# Side-chain replacements in a minibinder for an arginine-binding protein

The target was putative ABC transporter arginine-binding protein 2 from Escherichia coli.

Target sequence: AETIRFATEASYPPFESIDANNQIVGFDVDLAQALCKEIDATCTFSNQAFDSLIPSLKFRRVEAVMAGMDITPEREKQVLFTTPYYDNSALFVGQQGKYTSVDQLKGKKVGVQNGTTHQKFIMDKHPEITTVPYDSYQNAKLDLQNGRIDGVFGDTAVVTEWLKDNPKLAAVGDKVTDKDYFGTGLGIAVRQGNTELQQKLNTALEKVKKDGTYETIYNKWFQK

Starting binder sequence: MFFENIEGLSFEELFLALLMFMANGASDEEVLRYIREMRRRDSRAYFRYMEKYKDFIKRNGLSLDIYLNR

The predicted pose of the binder on its target:
């Protein structure tokens, strides 16, 4: 059976994170293992900085990248993606009852993960909002809870999990779906030209979506 | 040619050096050293420089988007 080495950045629950046993776990990991079962492949995961993931494909250090990565036009110039495995969007979050629209964040401080398309989006589309860059969303969440910043902007899947356990937080406005910044969904990246692996993964993804495996994994990581 | 100690370069020197080295085929590891230093100093300035030089970046077929943190 072939071996497929996946690289990820395991600081992004519920997609991937490090558990108490120092293992990489999450939605992306479970889904990749299911895809590899369909392909009859042995799959491994390694953890590294997000900004080095695509280079690792180019250097042939890994065969695939699966890291909650948006399929964007600029990335598609450099790598191949599977069809989307998750419908992605972005969302502003603030204190419950304080803001109902993004316009009300004008002049306010909004946390973003440092060096991300989310940061760039606010700078380009909402320049009247002051971005506060964080190395981790966990620190941004803490500052939001403590009132040191007025909001956080991030992937809908990530920030929505916060709302479940934090009744003092709420969405601000609607989901943001700008394709130039947030792409057409999350995809698994493979090296440019590796259409064989791309096709195997696409076929496997179709099968696991049809046979209920995807739904089981989704419910494990994203349920109520 | 990459400088051994990039921590002494100004932000503009770092960004212009980044563009020059990318245009001349620098490795991704070398490119990331410059980008990470600029993000460490001021990621907002980094994005402003990307916009300021967007025509040069496009004309030379360069891509900075693959090095985003997300």

All structures and binding effects were predicted by computation, and none was measured.

## Candidate 1: glutamate 51 to aspartate, serine 63 to aspartate

With these two replacements, the binder ranked worse than its parent, the starting design. Its Asp51 remained near the like charge of target Asp124. Its Asp63 gained a hydrogen bond to target Gln78 but brought a negative charge beside target Glu74, a plausible cost. Binder Arg44 and Arg70 also lost hydrogen bonds, and the parent was kept.

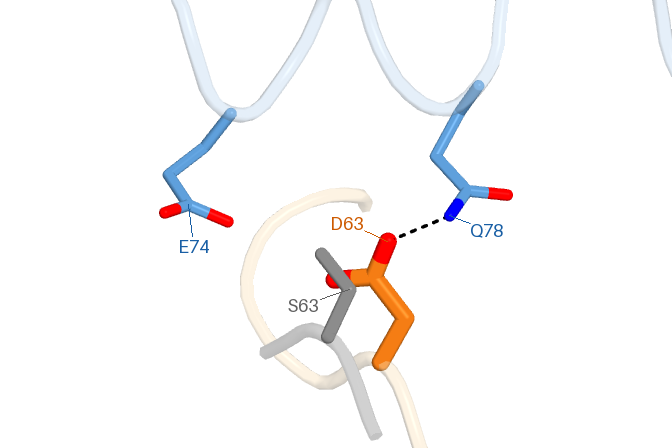
Serine 63 to aspartate, with the old side chain gray, the new one orange, and target Glu74 and Gln78 blue. These views use one predicted model apiece and draw its polar contacts as dashes; some don't hold up in repeat predictions, and the text doesn't count them.

## Candidate 2: isoleucine 66 to lysine, leucine 68 to lysine

The calculation strongly disfavored this pair and could not place the binder reliably. In the parent, Ile66 lay against target Ile54 and Gln78, and Leu68 against target Thr117. Charged side chains may have been costly to bury at one or both sites.

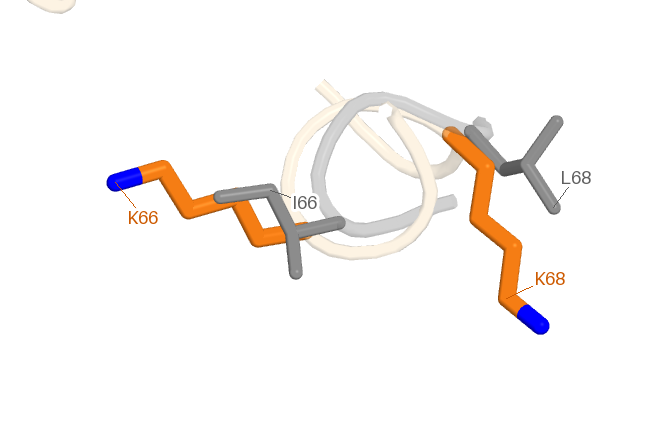
Isoleucine 66 and leucine 68 to lysine, with the parent overlaid on the new pose.

## Candidate 3: leucine 32 to tyrosine, arginine 48 to tyrosine, aspartate 65 to asparagine

This candidate ranked far worse, and its position on the target was uncertain. The parent's Leu32 had rested on target Asp51 and Ser52, and its Asp65 on target Glu74, while its Arg48 only grazed target Met123. A ring at position 32 may have been too bulky, but no replacement was tested alone.

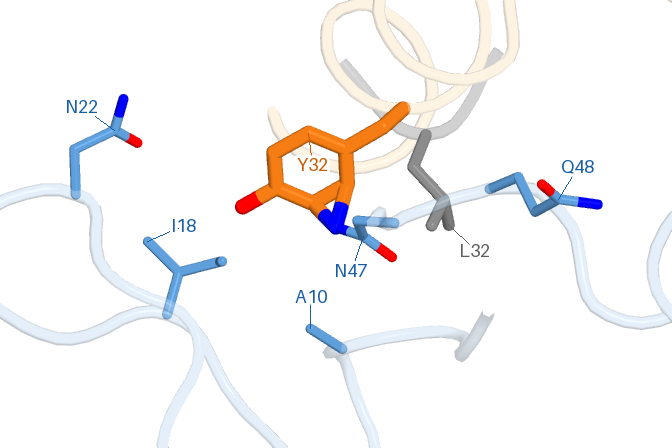
Leucine 32 to tyrosine near target Ile18, Asn47 and Gln48, with the parent overlaid on the new pose.

## Candidate 4: leucine 68 to threonine, asparagine 69 to isoleucine

These replacements were computed to be highly unfavorable, leaving no trustworthy complex. Binder Leu68 had touched target Thr117, while binder Asn69 had hydrogen-bonded to the backbone of target Asn114 and Gly115. Isoleucine offers no side-chain hydrogen bonds, and adjacent beta-branched residues may also have distorted the loop.

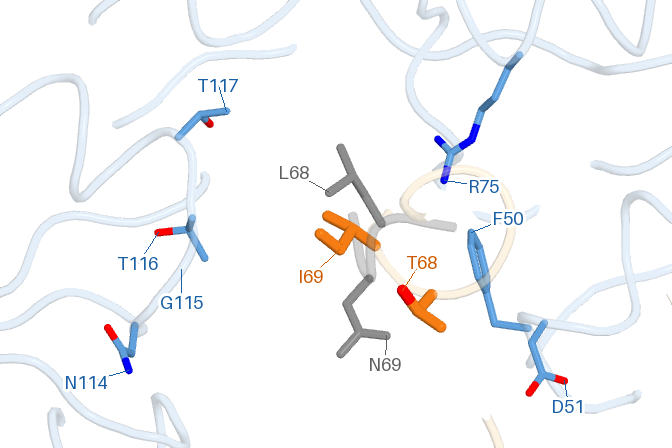
Leucine 68 to threonine and asparagine 69 to isoleucine, with target Asn114 through Thr117.

## Candidate 5: arginine 44 to leucine, serine 63 to threonine

The pair ranked worse than the parent. Binder Leu44 packed against target Gln119 and Met123 but lacked arginine's hydrogen bond to the backbone of target Thr131. Closer contact of binder Thr63 with target Glu74 and Gln78 apparently did not compensate, although contacts also shifted elsewhere.

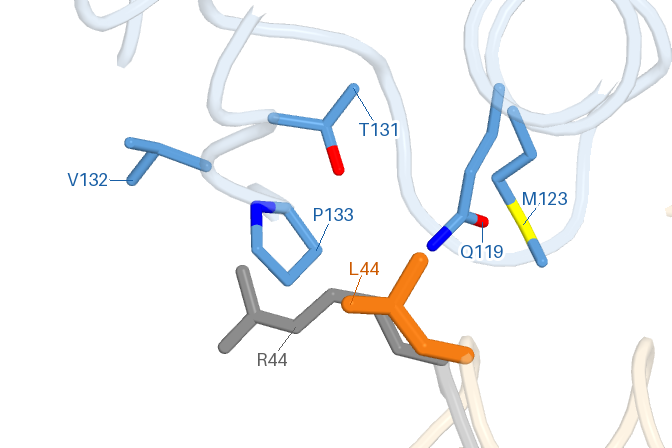
Arginine 44 to leucine, with target Gln119, Met123 and Thr131.

## Candidate 6: glutamate 29 to tryptophan, isoleucine 66 to threonine, leucine 68 to asparagine

The ranking was essentially unchanged, and the parent stayed. Binder position 29 traded a salt bridge with target Arg61 for packing against target Ser52, Pro55 and Phe59. Binder Thr66 kept isoleucine's partners, and binder Asn68 hydrogen-bonded to target Thr117. In this combination, the loop tolerated neutral polar side chains.

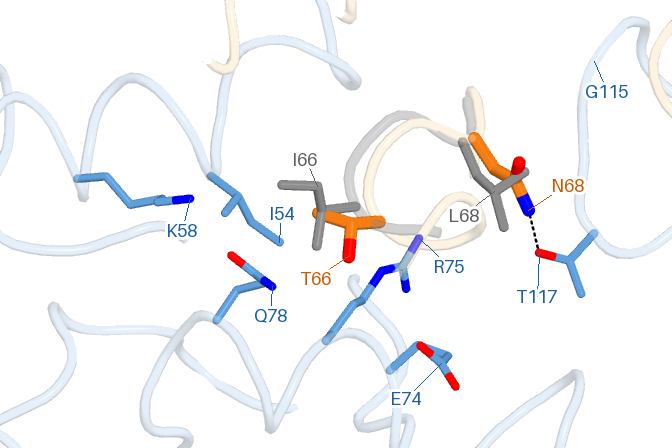
Isoleucine 66 to threonine and leucine 68 to asparagine, with target Ile54, Gln78 and Thr117.

## Candidate 7: glutamate 29 to phenylalanine, arginine 36 to tyrosine, phenylalanine 47 to tryptophan

This set was strongly disfavored, and no dependable binding mode emerged. It removed the charge that had paired binder Arg36 with target Asp51. It also enlarged a ring that had fitted against target Gly115, Gln119, Lys120 and Met123. Either change could have contributed.

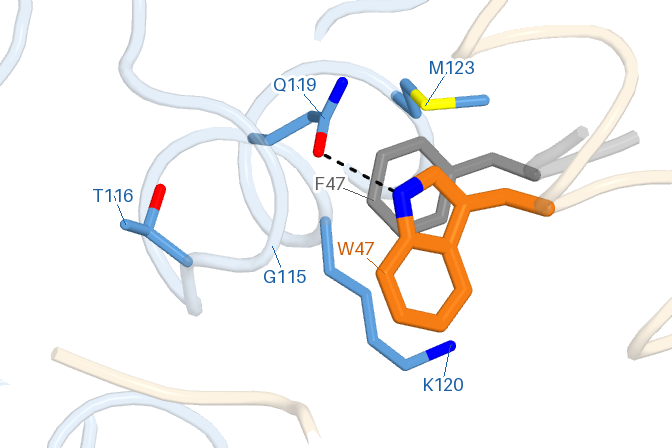
Phenylalanine 47 to tryptophan, with target Gly115, Gln119, Lys120 and Met123.

## Candidate 8: aspartate 65 to lysine, tyrosine 67 to lysine, asparagine 69 to threonine

The candidate ranked far worse and could not be positioned with confidence. Binder Lys65 might have complemented target Glu74, but the other replacements altered residues that had touched target Pro55 and bonded to the backbone of target Asn114. Any benefit of charge reversal could not be distinguished.

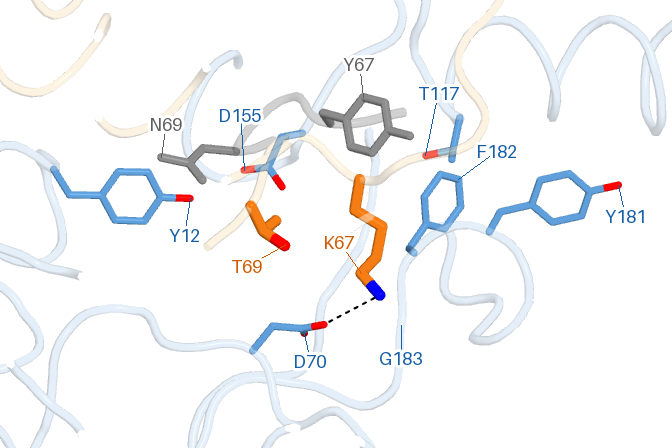
Tyrosine 67 to lysine and asparagine 69 to threonine near target Tyr12, Thr117 and Tyr181, with the parent overlaid on the new pose.

## Candidate 9: serine 63 to asparagine, leucine 68 to phenylalanine

The calculation favored this pair, and the candidate became the parent. Binder Asn63 hydrogen-bonded to the backbone of target Glu74, which serine had scarcely reached. Binder Phe68 kept contact with target Thr117 and extended to target Lys120, whose long aliphatic stem can support an aromatic ring. Binder Asp28 also gained a salt bridge with target Lys58.

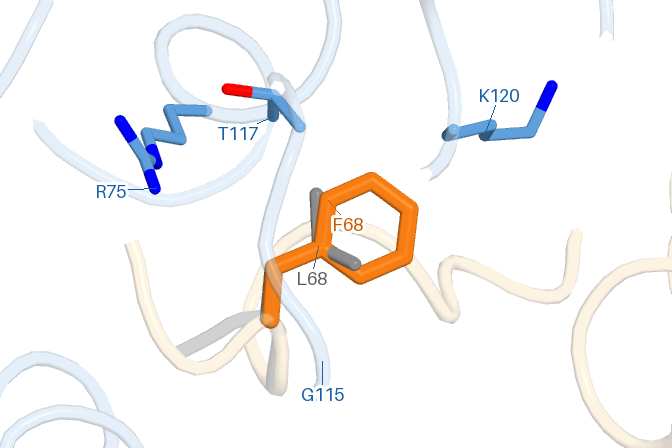
Leucine 68 to phenylalanine, with target Thr117 and Lys120.

## Candidate 10: alanine 23 to valine, arginine 44 to asparagine, aspartate 65 to glutamate

This combination ranked better, and all three replacements were carried forward. Binder Asn44 preserved the contacts with target Met123 and Thr131, adding a hydrogen bond to target Gln119 and packing against target Pro133. Binder Glu65 hydrogen-bonded to target Thr72, its extra length perhaps moving the charge clear of target Glu74. Binder Val23 made no persistent target contact.

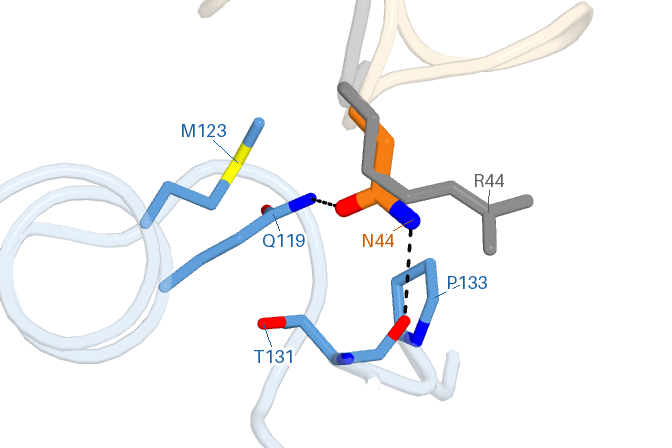
Arginine 44 to asparagine, with target Gln119, Met123, Thr131 and Pro133.

## Candidate 11: arginine 39 to histidine, phenylalanine 47 to aspartate, arginine 48 to methionine

Computed to be much less favorable than the parent, this candidate had no reliable placement. Histidine, being shorter and mostly neutral, was unlikely to sustain binder Arg39's salt bridge with target Asp51. A small, charged aspartate was likewise an improbable substitute for the broad packing of binder Phe47.

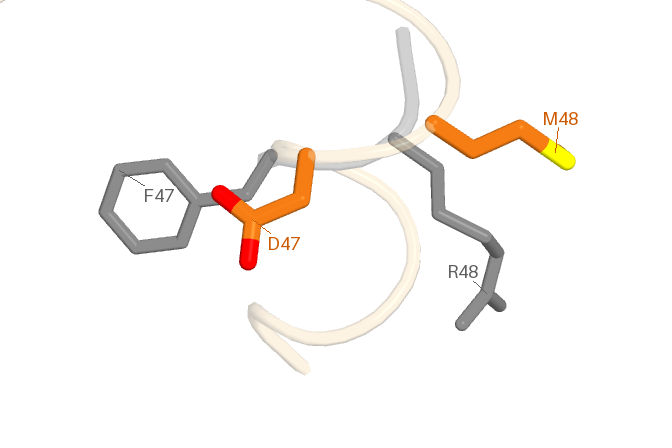
Phenylalanine 47 to aspartate and arginine 48 to methionine, with the parent overlaid on the new pose.

## Candidate 12: arginine 39 to tyrosine, isoleucine 66 to leucine, arginine 70 to isoleucine

These replacements ranked far worse and left the complex poorly defined. Binder Arg70 had engaged the target extensively, with a salt bridge to Glu9, packing against Tyr12, Phe50 and Thr116, and a hydrogen bond to the Ala67 backbone. Isoleucine lacked the charge and reach for that role, although losing binder Arg39 may also have mattered.

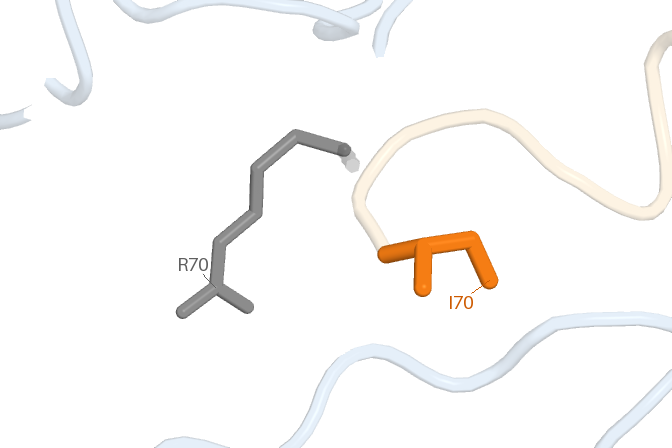
Arginine 70 to isoleucine, with the parent overlaid on the new pose.

## Candidate 13: asparagine 63 to tyrosine, phenylalanine 68 to histidine, arginine 70 to methionine

The calculation heavily disfavored this set and settled on no credible arrangement. Methionine retained much of arginine's length but could not form its salt bridge with target Glu9. That suggested a need for the guanidinium group, though the binder residues facing target Glu74 and Lys120 had changed too.

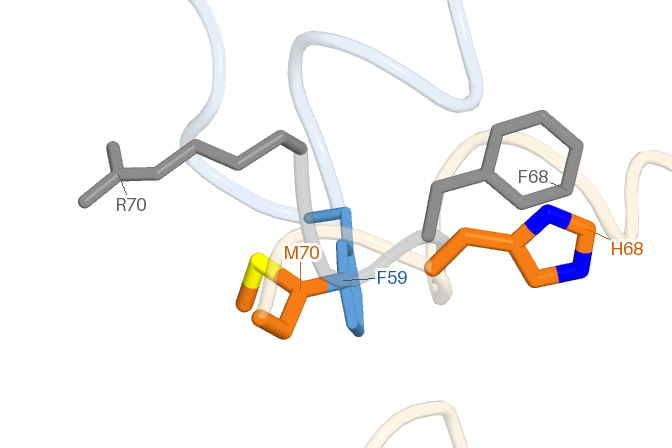
Arginine 70 to methionine and phenylalanine 68 to histidine near target Phe59, with the parent overlaid on the new pose.

## Candidate 14: phenylalanine 3 to tyrosine, methionine 20 to glutamate, asparagine 63 to serine

This candidate ranked about level with the parent and was not retained. Binder positions 3 and 20 had no lasting target contact. Binder Ser63 touched target Gln78 but gave up the hydrogen bond to target Glu74, suggesting that this bond contributed little.

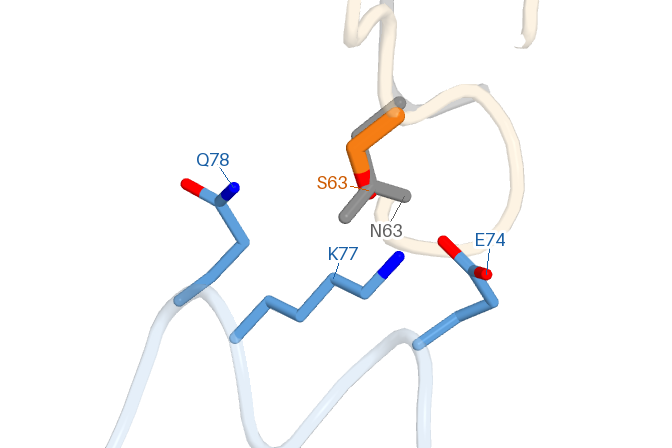
Asparagine 63 to serine, with target Glu74, Lys77 and Gln78.

## Candidate 15: leucine 16 to lysine, asparagine 24 to alanine, glutamate 51 to asparagine

Together these were computed to be favorable, giving a new parent. Binder Glu51 had sat near the like charge of target Asp124, whereas the neutral Asn51 hydrogen-bonded to both target Lys120 and Asp124. An amide, being both donor and acceptor, plausibly suited that pair. Binder Lys16 and Ala24 made no regular target contact, but indirect effects remained possible.

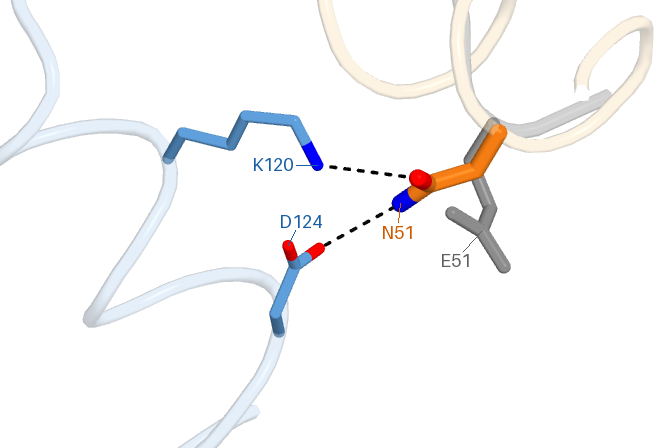
Glutamate 51 to asparagine, with target Lys120 and Asp124.

## Candidate 16: methionine 38 to phenylalanine, asparagine 63 to serine

The calculation was indifferent to this pair, so the parent remained. Binder position 38 had no consistent target contact before or after. Binder Ser63 only brushed target Glu74 and Gln78, giving up asparagine's hydrogen bond and packing without evident cost.

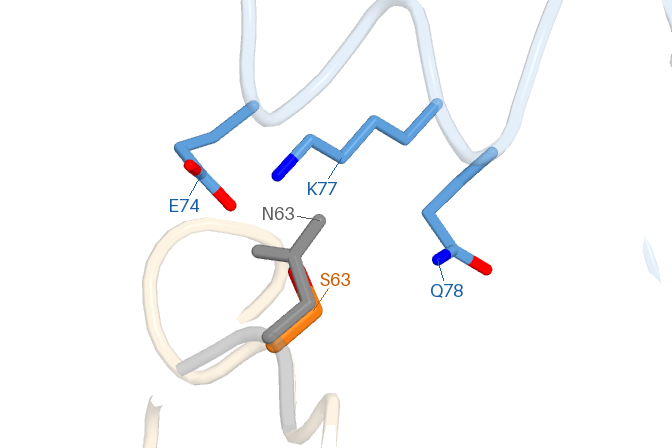
Asparagine 63 to serine beside target Glu74, Lys77 and Gln78.

## Candidate 17: asparagine 51 to aspartate, asparagine 63 to serine

The ranking hardly moved, and neither replacement was kept. Binder Asp51 lost the hydrogen bonds to target Lys120 and Asp124 and restored a like charge near the latter, while binder Ser63 lost the bond to target Glu74. A new backbone hydrogen bond between binder Arg70 and target Thr117 may have compensated, but the contacts did not clearly explain the tie.

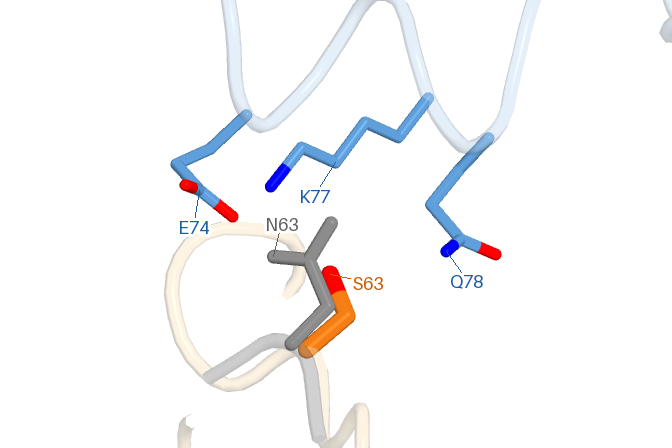
Asparagine 63 to serine, shown with target Glu74, Lys77 and Gln78.

## Candidate 18: leucine 62 to isoleucine, asparagine 63 to aspartate

This pair was computed to be roughly neutral, leaving the parent in place. Binder Ile62 made no sustained target contact. Binder Asp63 lost the hydrogen bond to target Glu74 and put a like charge beside it. Its tolerance here cautioned against blaming that repulsion alone for candidate 1.

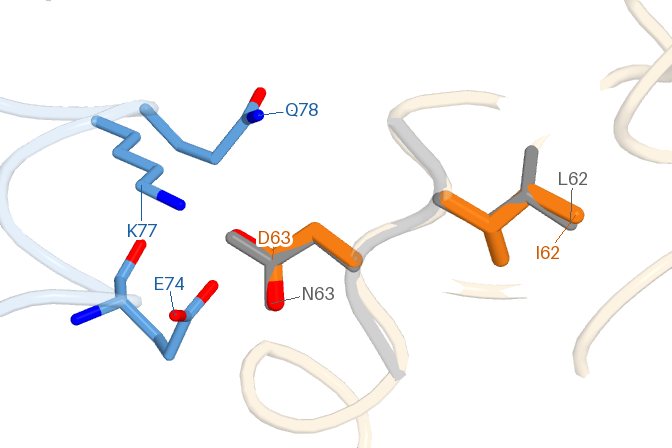
Leucine 62 to isoleucine and asparagine 63 to aspartate, with target Glu74, Lys77 and Gln78.

## Candidate 19: arginine 39 to serine, glutamate 65 to serine

The two serines ranked far worse than the parent. Binder Ser39 lost the salt bridge to target Asp51, and binder Ser65 lost the hydrogen bond to target Thr72 while still touching target Glu74. Both were probably too short to reach the former partners, and their effects could not be separated.

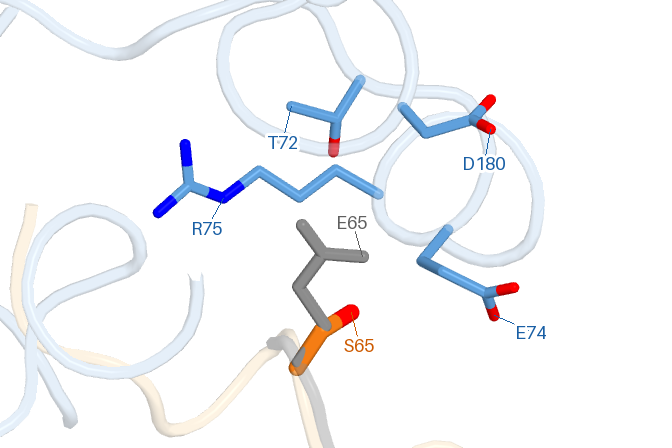
Glutamate 65 to serine, with target Thr72, Glu74, Arg75 and Asp180.

## The final design and the target's preferences

Candidate 15 was the best overall and ranked far better than the start, with a confidently predicted interface. It combined the replacements of candidates 9, 10 and 15.

Final binder sequence: MFFENIEGLSFEELFKALLMFMVAGASDEEVLRYIREMRRRDSNAYFRYMNKYKDFIKRNGLNLEIYFNR

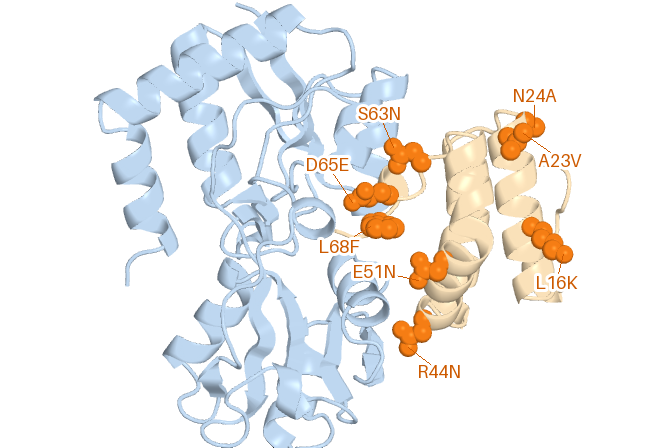
The final complex, with the target pale blue, the binder pale orange, and side chains that differ from the start as orange spheres.

The predictions favored a binder that kept Arg70 against target Glu9, Tyr12 and Phe50, and both Arg36 and Arg39 against target Asp51. They also favored keeping binder Leu32 on target Asp51 and Ser52, binder Phe47 on the surface around target Met123, and binder Asn69 along the backbone of target Asn114 and Gly115. Because replacements always came in groups, these assignments were inferences.

Predicted gains accompanied an aromatic ring at binder position 68 beside target Lys120, short amides at binder positions 44 and 51 facing target Gln119 and Asp124, and a glutamate at binder position 65 reaching target Thr72. Binder position 63 was more forgiving, accepting serine, asparagine or aspartate in later parents. The calculations argued against combinations that removed the binder's anchoring arginines, replaced its Phe47 or Asn69, or put lysines into its loop at positions 65 to 68.